# Nanobody design review: the phosphatase YwlE

The target is the bacterial low molecular weight protein-tyrosine-phosphatase YwlE.

Target sequence: MNFLFICSKNQWRSPTAERIFGSHIGIHTRSAGTSRNARHSVNHADIEWADLIFVMEHKHKKHLAQYFGNLLSTKTVIVLDISDDYGYMDDELIEILTLSVSPYLPSLEPTT

Starting nanobody, numbered sequentially rather than by an antibody scheme: QVQLVESGGGLVQAGGSLRLSCAASGFTFSRYLMAWYRQAPGKQRELVAAILSRGGTRYADFVKGRFTISRGNAKNTVYLQMNSLSVEDTAVYYCATYLLSGDGYLRMYWGQGTQVTVSS

Folding the sequences together gives this model.
Amino acid sequence: MNFLFICSKNQWRSPTAERIFGSHIGIHTRSAGTSRNARHSVNHADIEWADLIFVMEHKHKKHLAQYFGNLLSTKTVIVLDISDDYGYMDDELIEILTLSVSPYLPSLEPTT
Amino acid sequence: QVQLVESGGGLVQAGGSLRLSCAASGFTFSRYLMAWYRQAPGKQRELVAAILSRGGTRYADFVKGRFTISRGNAKNTVYLQMNSLSVEDTAVYYCATYLLSGDGYLRMYWGQGTQVTVSS
């Protein structure tokens, strides 16, 4: 399954999500930003690639609807409600992402 | 190795209270979130409450202020105070955590569970 994570500048929240879920069996991750000056600005190819789209705030969903409306209408968009209060790989951010995204992951394999 | 041991379950009348405890070992408790899940017969396991390593809390909508999660980092223990219990709260309650392993996989661990039964 292809997970796309969206925040504004693609510096902290969405790259953290991309990294921590990117090694999961059966999951491929990308991240992007809604801002024109983002590290990677979201484009049509990203939206087409995604099976699930996770956005950090409602404003990101609104942005995607405005700029990708027809393409987005066939996609599932999940709003995580994670504010811009965290740096890259912040421990609390990792915990919040874990709680919010894990319901959409395939079953986790047990250790021993 | 990771171990989570729940206790404090039992039979209680509707409107009553119980306090669940979960003793944790095998990882650095204070660095990781802890959560309570429950599973009623024939239903899927569902999140009840979570407490983050820095103390932030999250509750399922059905909790509606009746339950309080807390943690004692010195005792490696997470608690669930359950008040105003109803028959719909009858389930096995599981303590859980999520660890990011060295191989990069997110792994969920939970204990054997403790039965909570609410009689009308």

Every structure and effect reported here comes from a computational prediction of the interface, not from a measurement.

## 1. L106→S

The binder bearing L106→S is predicted to engage the target about as tightly as the starting design, which remains the incumbent. In CDR3, leucine rests against target T98 and L105, whereas serine only grazes T98 and S102. Binder R58 also trades its hydrogen bond to target S100 for contact with I96. The leucine appears dispensable in this pose.

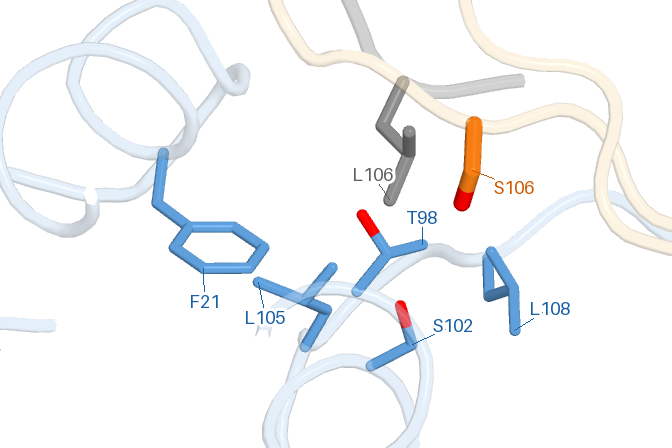
L106→S, with the old side chain in gray, the new one in orange and target F21, T98, S102, L105 and L108 in blue. Only one of the repeated predictions is pictured each time, with dashes for its possible hydrogen bonds; the text counts only contacts that most of the models share.

## 2. L100→V

With L100→V included, the binder is expected to track the incumbent closely. This CDR3 leucine only brushes target I20, and the shorter valine finds no lasting partner. There seems to be little to lose here, and the swap is not kept.

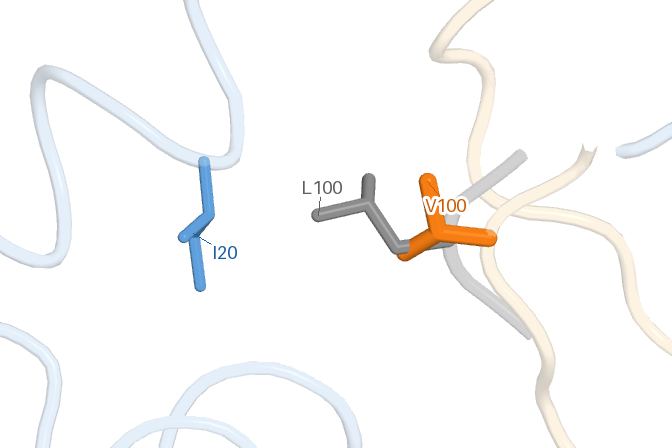
L100→V beside target I20.

## 3. A50→E/Y109→I

The modelled complex with A50→E/Y109→I is likely far looser than the incumbent's, and both swaps are dropped. Beforehand, CDR2 A50 touches target L99 and CDR3 Y109 touches target T111. The mutant cannot be placed reliably, so its contacts are unknown. A carboxylate beside the hydrophobic L99 is a plausible cost, but neither swap is tested alone.

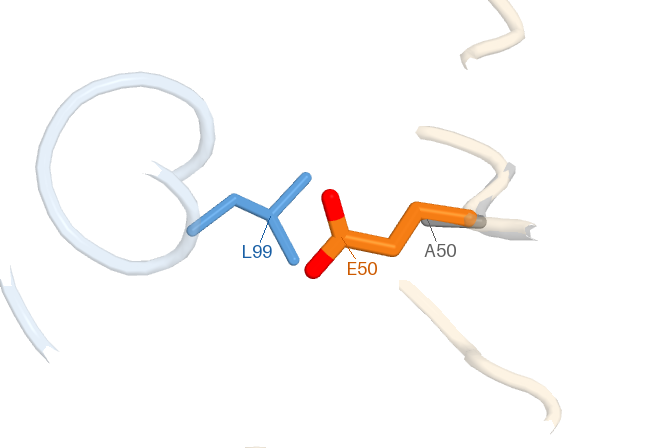
A50→E near target L99, with the mutant laid onto the earlier design's pose.

## 4. L33→P/G104→L

For L33→P/G104→L, the prediction is better binding, and this mutant becomes the incumbent. In CDR1, proline keeps leucine's contacts with target E95 and L99 but loses the backbone hydrogen bond to E95, consistent with its lack of an amide hydrogen. In CDR3, glycine skims target I20 and S23, and leucine skims only S23.

The pose also shifts. Framework Y37 now hydrogen-bonds to the backbone of target L99 and lies against P103. Binder A35 replaces A50 against L99, and binder R58 loses its bond to target S100. The new framework contacts may explain the gain, though neither swap can be credited alone.

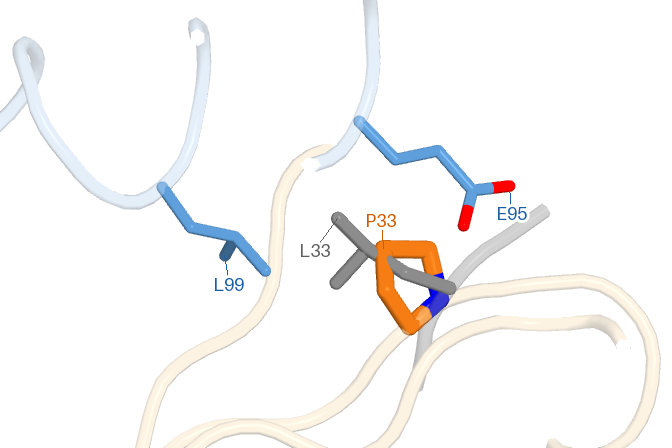
L33→P with target E95 and L99.

## 5. R107→S

The binder bearing R107→S is computed to hold the target about as tightly as the incumbent does. The CDR3 arginine has only glancing contact with target E109 and T111, and serine has no steady partner. Binder R58 gains a hydrogen bond to the backbone of target L80, with no evident net benefit. R107 stays.

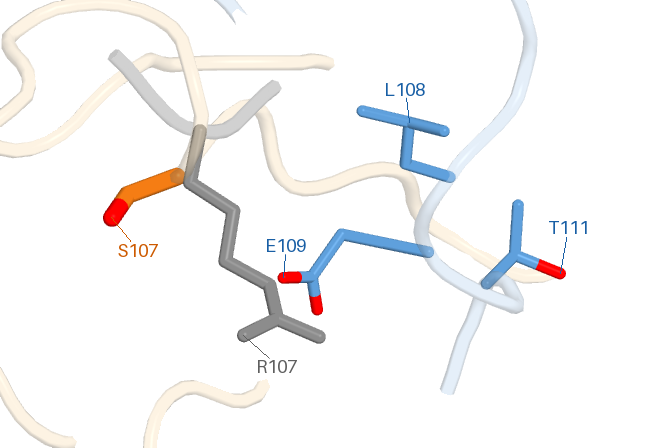
R107→S near target L108, E109 and T111.

## 6. R54→N

With R54→N in place, predicted binding stays close to the incumbent's. The CDR2 arginine scarcely reaches target D91, while asparagine forms a hydrogen bond to E92. Such a bond may do little more than replace bonds to water, and the swap is not carried forward.

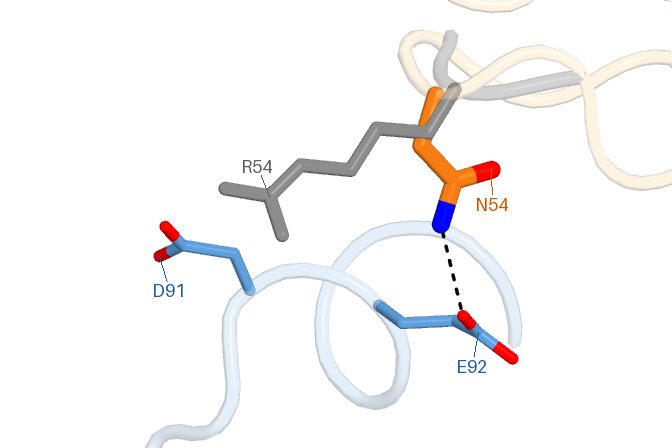
R54→N with target D91 and E92.

## 7. L52→I/R58→K

The complex with L52→I/R58→K is predicted to be looser than the incumbent's, so neither CDR2 swap is kept. Leucine lies against target E92, E95 and I96, and isoleucine loses I96. Lysine retains arginine's contact with I96 but bonds to the backbone of target L80 instead of D81. Binder Y98 also loses target E95. Since hydrophobicity and charge are preserved, shape probably matters at one or both positions.

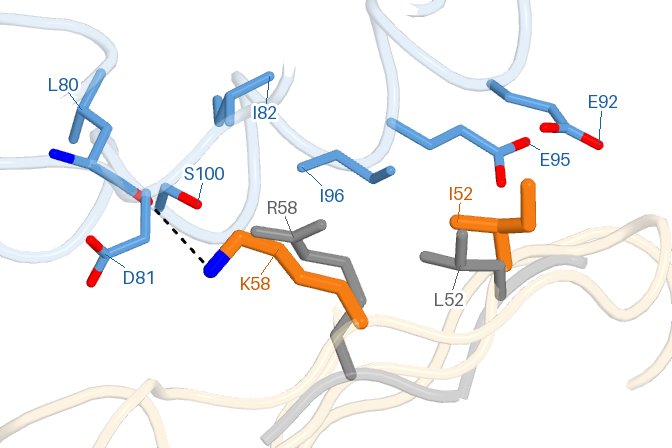
L52→I/R58→K among target L80, D81, E92, E95 and I96.

## 8. S53→N

The S53→N mutant comes out about the same in predicted binding, and the incumbent stands. This CDR2 serine hydrogen-bonds to target E95 through both backbone and side chain. Asparagine keeps only the backbone bond, and binder L106 loses contact with target F21. The serine hydroxyl therefore seems inessential.

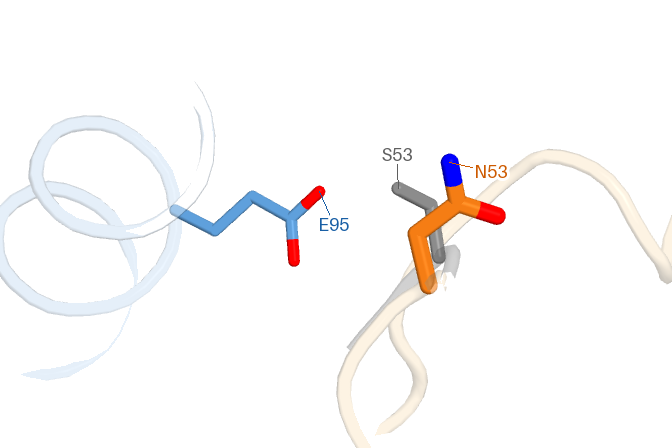
S53→N beside target E95.

## 9. P33→N/L106→H

The binder bearing P33→N/L106→H is predicted to engage the target far less tightly than the incumbent does, and is set aside. In the incumbent, P33 sits against target E95 and L99, and L106 against target F21 and T98. The mutant yields no trustworthy pose. The earlier tolerance of serine at binder position 106 casts suspicion on the polar N33, but histidine or the combination could also be responsible.

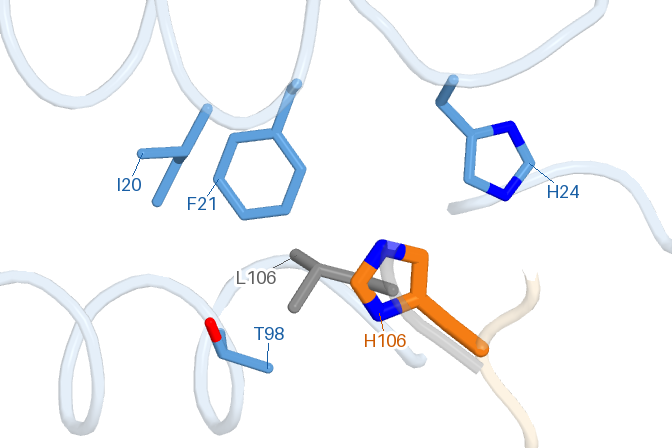
L106→H with target I20, F21, H24 and T98.

## 10. M108→L

Carrying M108→L, the binder is expected to keep level with the incumbent. The CDR3 methionine rests on target S102, which the branched leucine only just reaches. A lighter contact seems acceptable with another hydrophobic side chain, but it brings no gain and M108 stays.

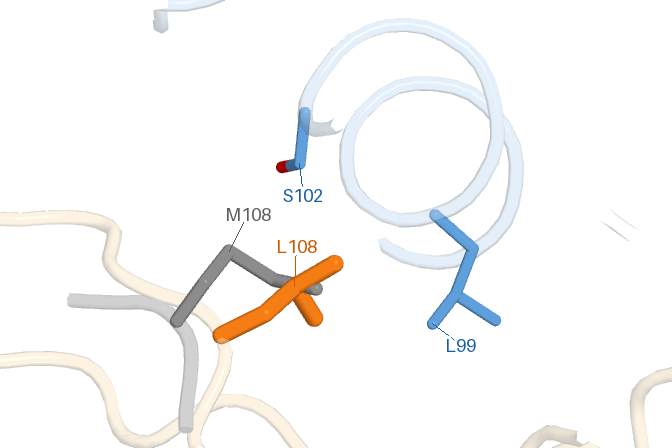
M108→L near target L99 and S102.

## 11. L106→N/M108→F

The modelled complex with L106→N/M108→F is likely about as tight as the incumbent's, and the pair is not adopted. Asparagine gives up leucine's contacts with target F21 and T98, while phenylalanine adds target T98 and L99 to methionine's S102 contact. Binder R58 gains a bond to the target L80 backbone, but binder A35 and Y98 lose target L99 and E95, respectively. The gains and losses may cancel, or each may be small.

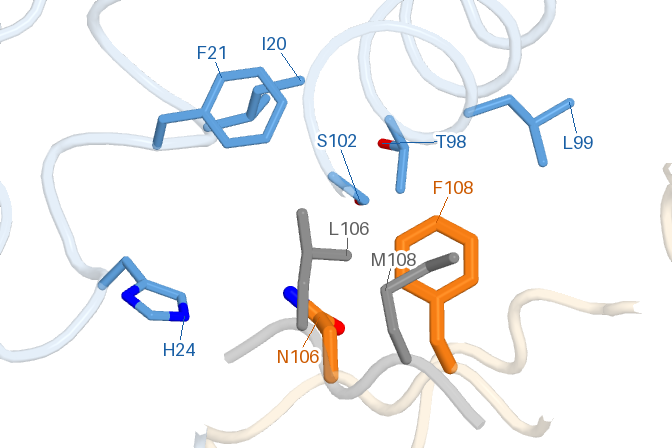
L106→N/M108→F among target F21, T98, L99 and S102.

## 12. R31→K/G56→R

For R31→K/G56→R, the computed result is tighter binding, and both swaps pass into the new incumbent. CDR1 position 31 has no lasting target contact as either residue. In CDR2, glycine likewise has none, but arginine forms a salt bridge with target E92 and a hydrogen bond to Y86. Binder R58 also adds a bond to the target L80 backbone. R56 is the likelier source of the gain, since its long, positive side chain suits the acidic E92, although it is not tested alone.

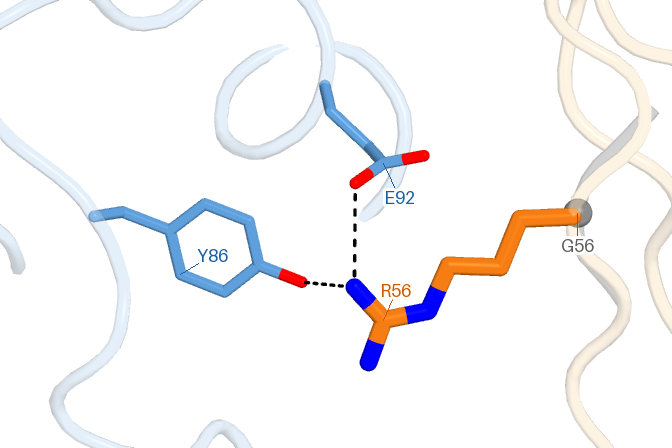
G56→R with target Y86 and E92.

## 13. L104→Y/M108→Q

The binder bearing L104→Y/M108→Q is predicted to grip the target less tightly than the incumbent does, and is dropped. Tyrosine loses leucine's faint contact with target S23. Glutamine only skims target S102 and L105, where methionine sits against S102. Binder Y98 trades target E95 for S102, and binder A35 and L106 lose target L99 and F21, respectively. Polarity at position 108 may unsettle this patch, though the tyrosine could contribute.

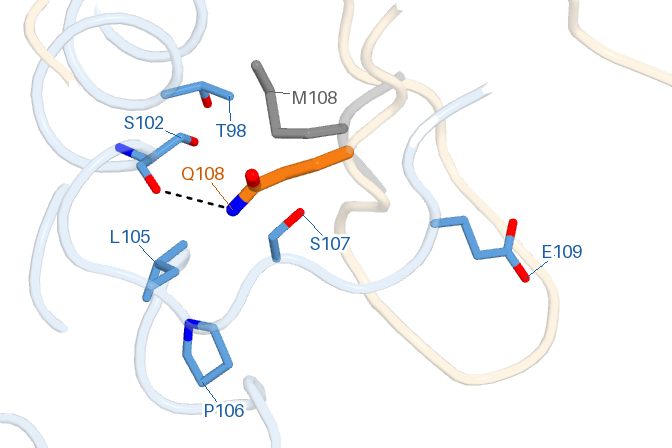
M108→Q near target T98, S102 and L105.

## 14. M108→E

With M108→E included, the binder is expected to underperform the incumbent, so methionine stays. Glutamate loses target S102 and merely brushes L105. Binder Y98 again trades target E95 for S102, binder A35 leaves target L99, and framework Q44 loses its hydrogen bond to the target P103 backbone. Set beside the tolerated leucine and phenylalanine, this lone swap suggests that position 108 prefers a hydrophobic side chain.

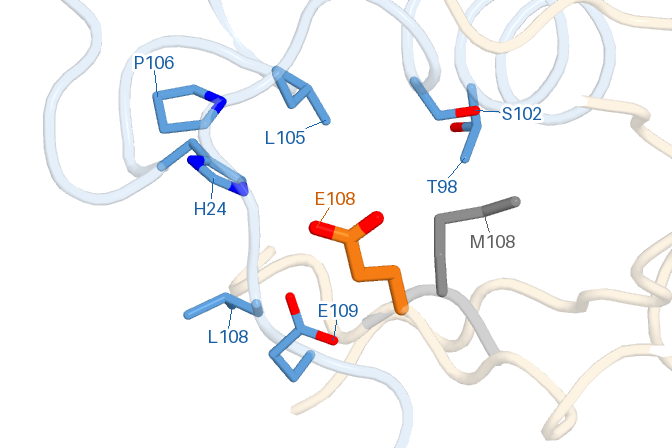
M108→E near target T98, S102, L105 and E109.

## 15. Y98→L

The complex with Y98→L is predicted to be tighter, making this mutant the incumbent. The CDR3 leucine keeps tyrosine's contacts with target E95 and T98 and adds L99, which binder M108 now reaches too. In exchange, binder P33 and A35 lose L99, and binder L106 loses target F21. A wholly nonpolar side chain probably suits the surface around L99 better than one carrying a hydroxyl.

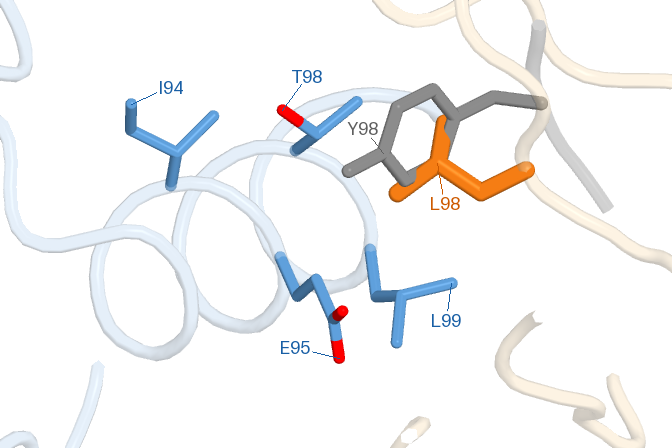
Y98→L with target I94, E95, T98 and L99.

## 16. L98→F/L106→I

The L98→F/L106→I mutant is modelled as binding about the same, and the incumbent stands. Phenylalanine covers target E95, T98 and L99, as leucine does, while binder position 106 moves from target I94 to F21 and T98. Binder P33 and A35 regain L99 as M108 loses it. A ring seems to fit at position 98, at least alongside I106, which suggests that tyrosine's drawback is its hydroxyl rather than its bulk.

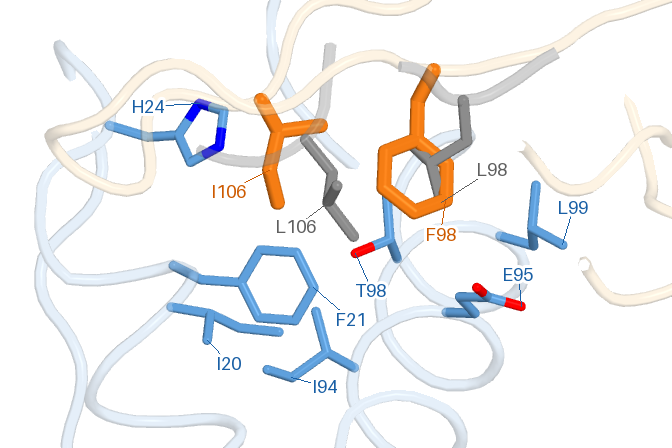
L98→F/L106→I among target F21, I94, E95, T98 and L99.

## 17. S53→F/R107→K

The binder bearing S53→F/R107→K is computed to engage the target less tightly than the incumbent does, and neither swap is kept. Phenylalanine retains the backbone bond to target E95 but loses serine's side-chain bond, while binder L52 gains contact with E95. Binder position 107 has no steady partner either way. Asparagine loses the same bond without penalty, so the ring's bulk or hydrophobicity is the likelier cause, though the contacts do not show why.

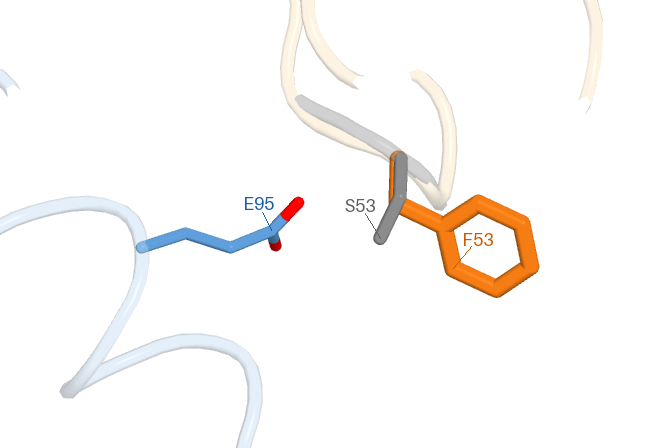
S53→F beside target E95.

## 18. R56→F/Y105→F

With R56→F/Y105→F, predicted binding falls below the incumbent's, and the pair is discarded. F56 lies against target E92 but cannot reproduce arginine's salt bridge to it or the hydrogen bond to target Y86. CDR3 position 105 makes no lasting contact before or after. The loss most plausibly reflects those missing polar interactions of R56.

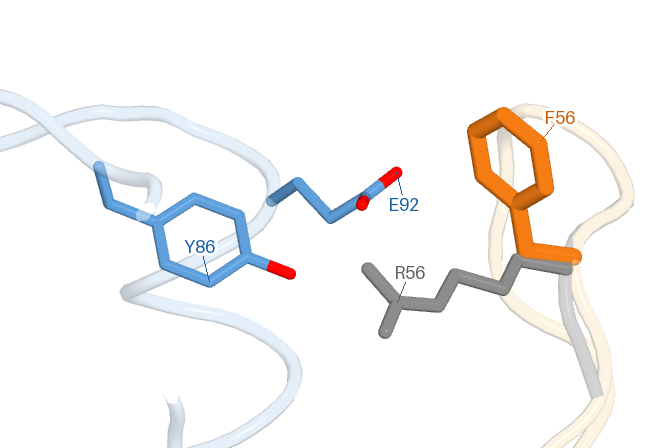
R56→F with target Y86 and E92.

## 19. S53→Y/R58→Y

The modelled complex with S53→Y/R58→Y is likely looser, so the incumbent is unchanged. Y53 keeps only the backbone bond to target E95. Y58 retains arginine's bond to the target L80 backbone and its contact with I96, but touches D81 without bonding to it. Elsewhere, binder Y37 and L47 gain contacts with target L99 and S100, respectively, and binder R56 gains a salt bridge with target D85. These additions apparently fail to offset the ring at 53, the loss of arginine at 58, or both.

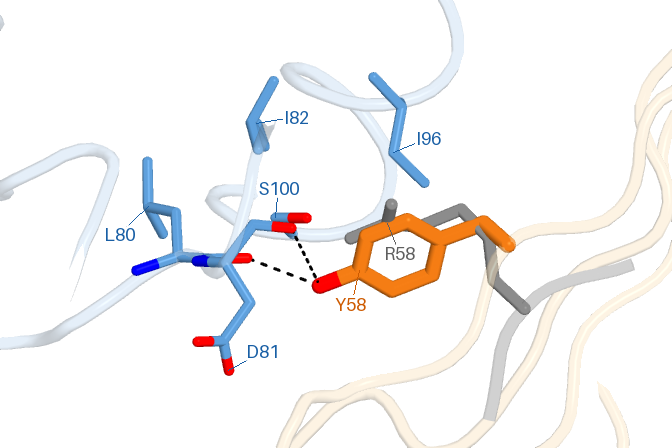
R58→Y among target L80, D81, I82, I96 and S100.

## The final design

The best design is the mutant from trial 15, which carries R31→K/L33→P/G56→R/Y98→L/G104→L. It is predicted to bind far better than the starting nanobody, and its interface is modelled with confidence.

Final sequence: QVQLVESGGGLVQAGGSLRLSCAASGFTFSKYPMAWYRQAPGKQRELVAAILSRGRTRYADFVKGRFTISRGNAKNTVYLQMNSLSVEDTAVYYCATLLLSGDLYLRMYWGQGTQVTVSS

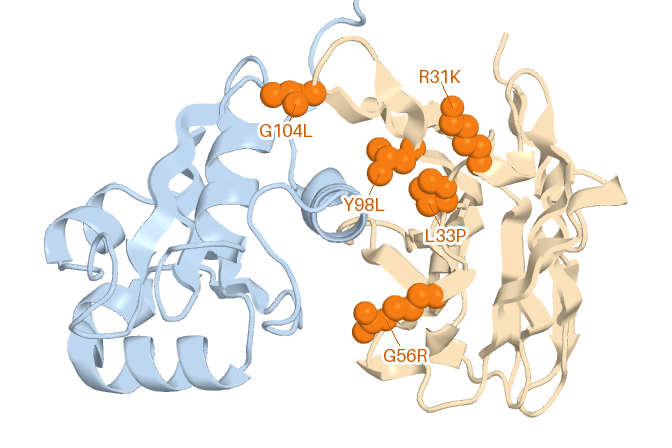
The whole final complex, with the target in pale blue, the binder in pale orange and side chains that differ from the start as orange spheres.

## What this target wants from a binder

The predictions favor a binder that covers the target's helical surface from E92 to Y104, with nonpolar side chains around T98, L99 and S102. Leucine suits binder position 98, and methionine or leucine suits 108. Phenylalanine is tolerated at each in paired swaps. The favored pose arrives with P33 and L104 together and draws on the framework: in the final design, Y37 and Q44 hydrogen-bond to the backbones of target L99 and P103, respectively.

In CDR2, the predictions favor arginine at 56, reaching target E92 and Y86, and at 58, bonding to the target backbone at L80 and D81. Binder L52 covers target E92 and I96, and position 53 does best as a small polar residue whose backbone bonds to target E95. Lone swaps at binder positions 54, 100, 106 and 107 change little. Framework D61 sits near the like-charged target D81, a possible repulsion that remains untested.

The clearest thing to avoid is glutamate at binder position 108. Paired swaps also argue, less directly, against glutamine there, aromatic rings at 53, replacing R56 or R58, and isoleucine at 52. The largest predicted losses come from pairs that put a charged or polar residue at binder position 50 or 33, beside target L99, so that neighborhood is best kept nonpolar.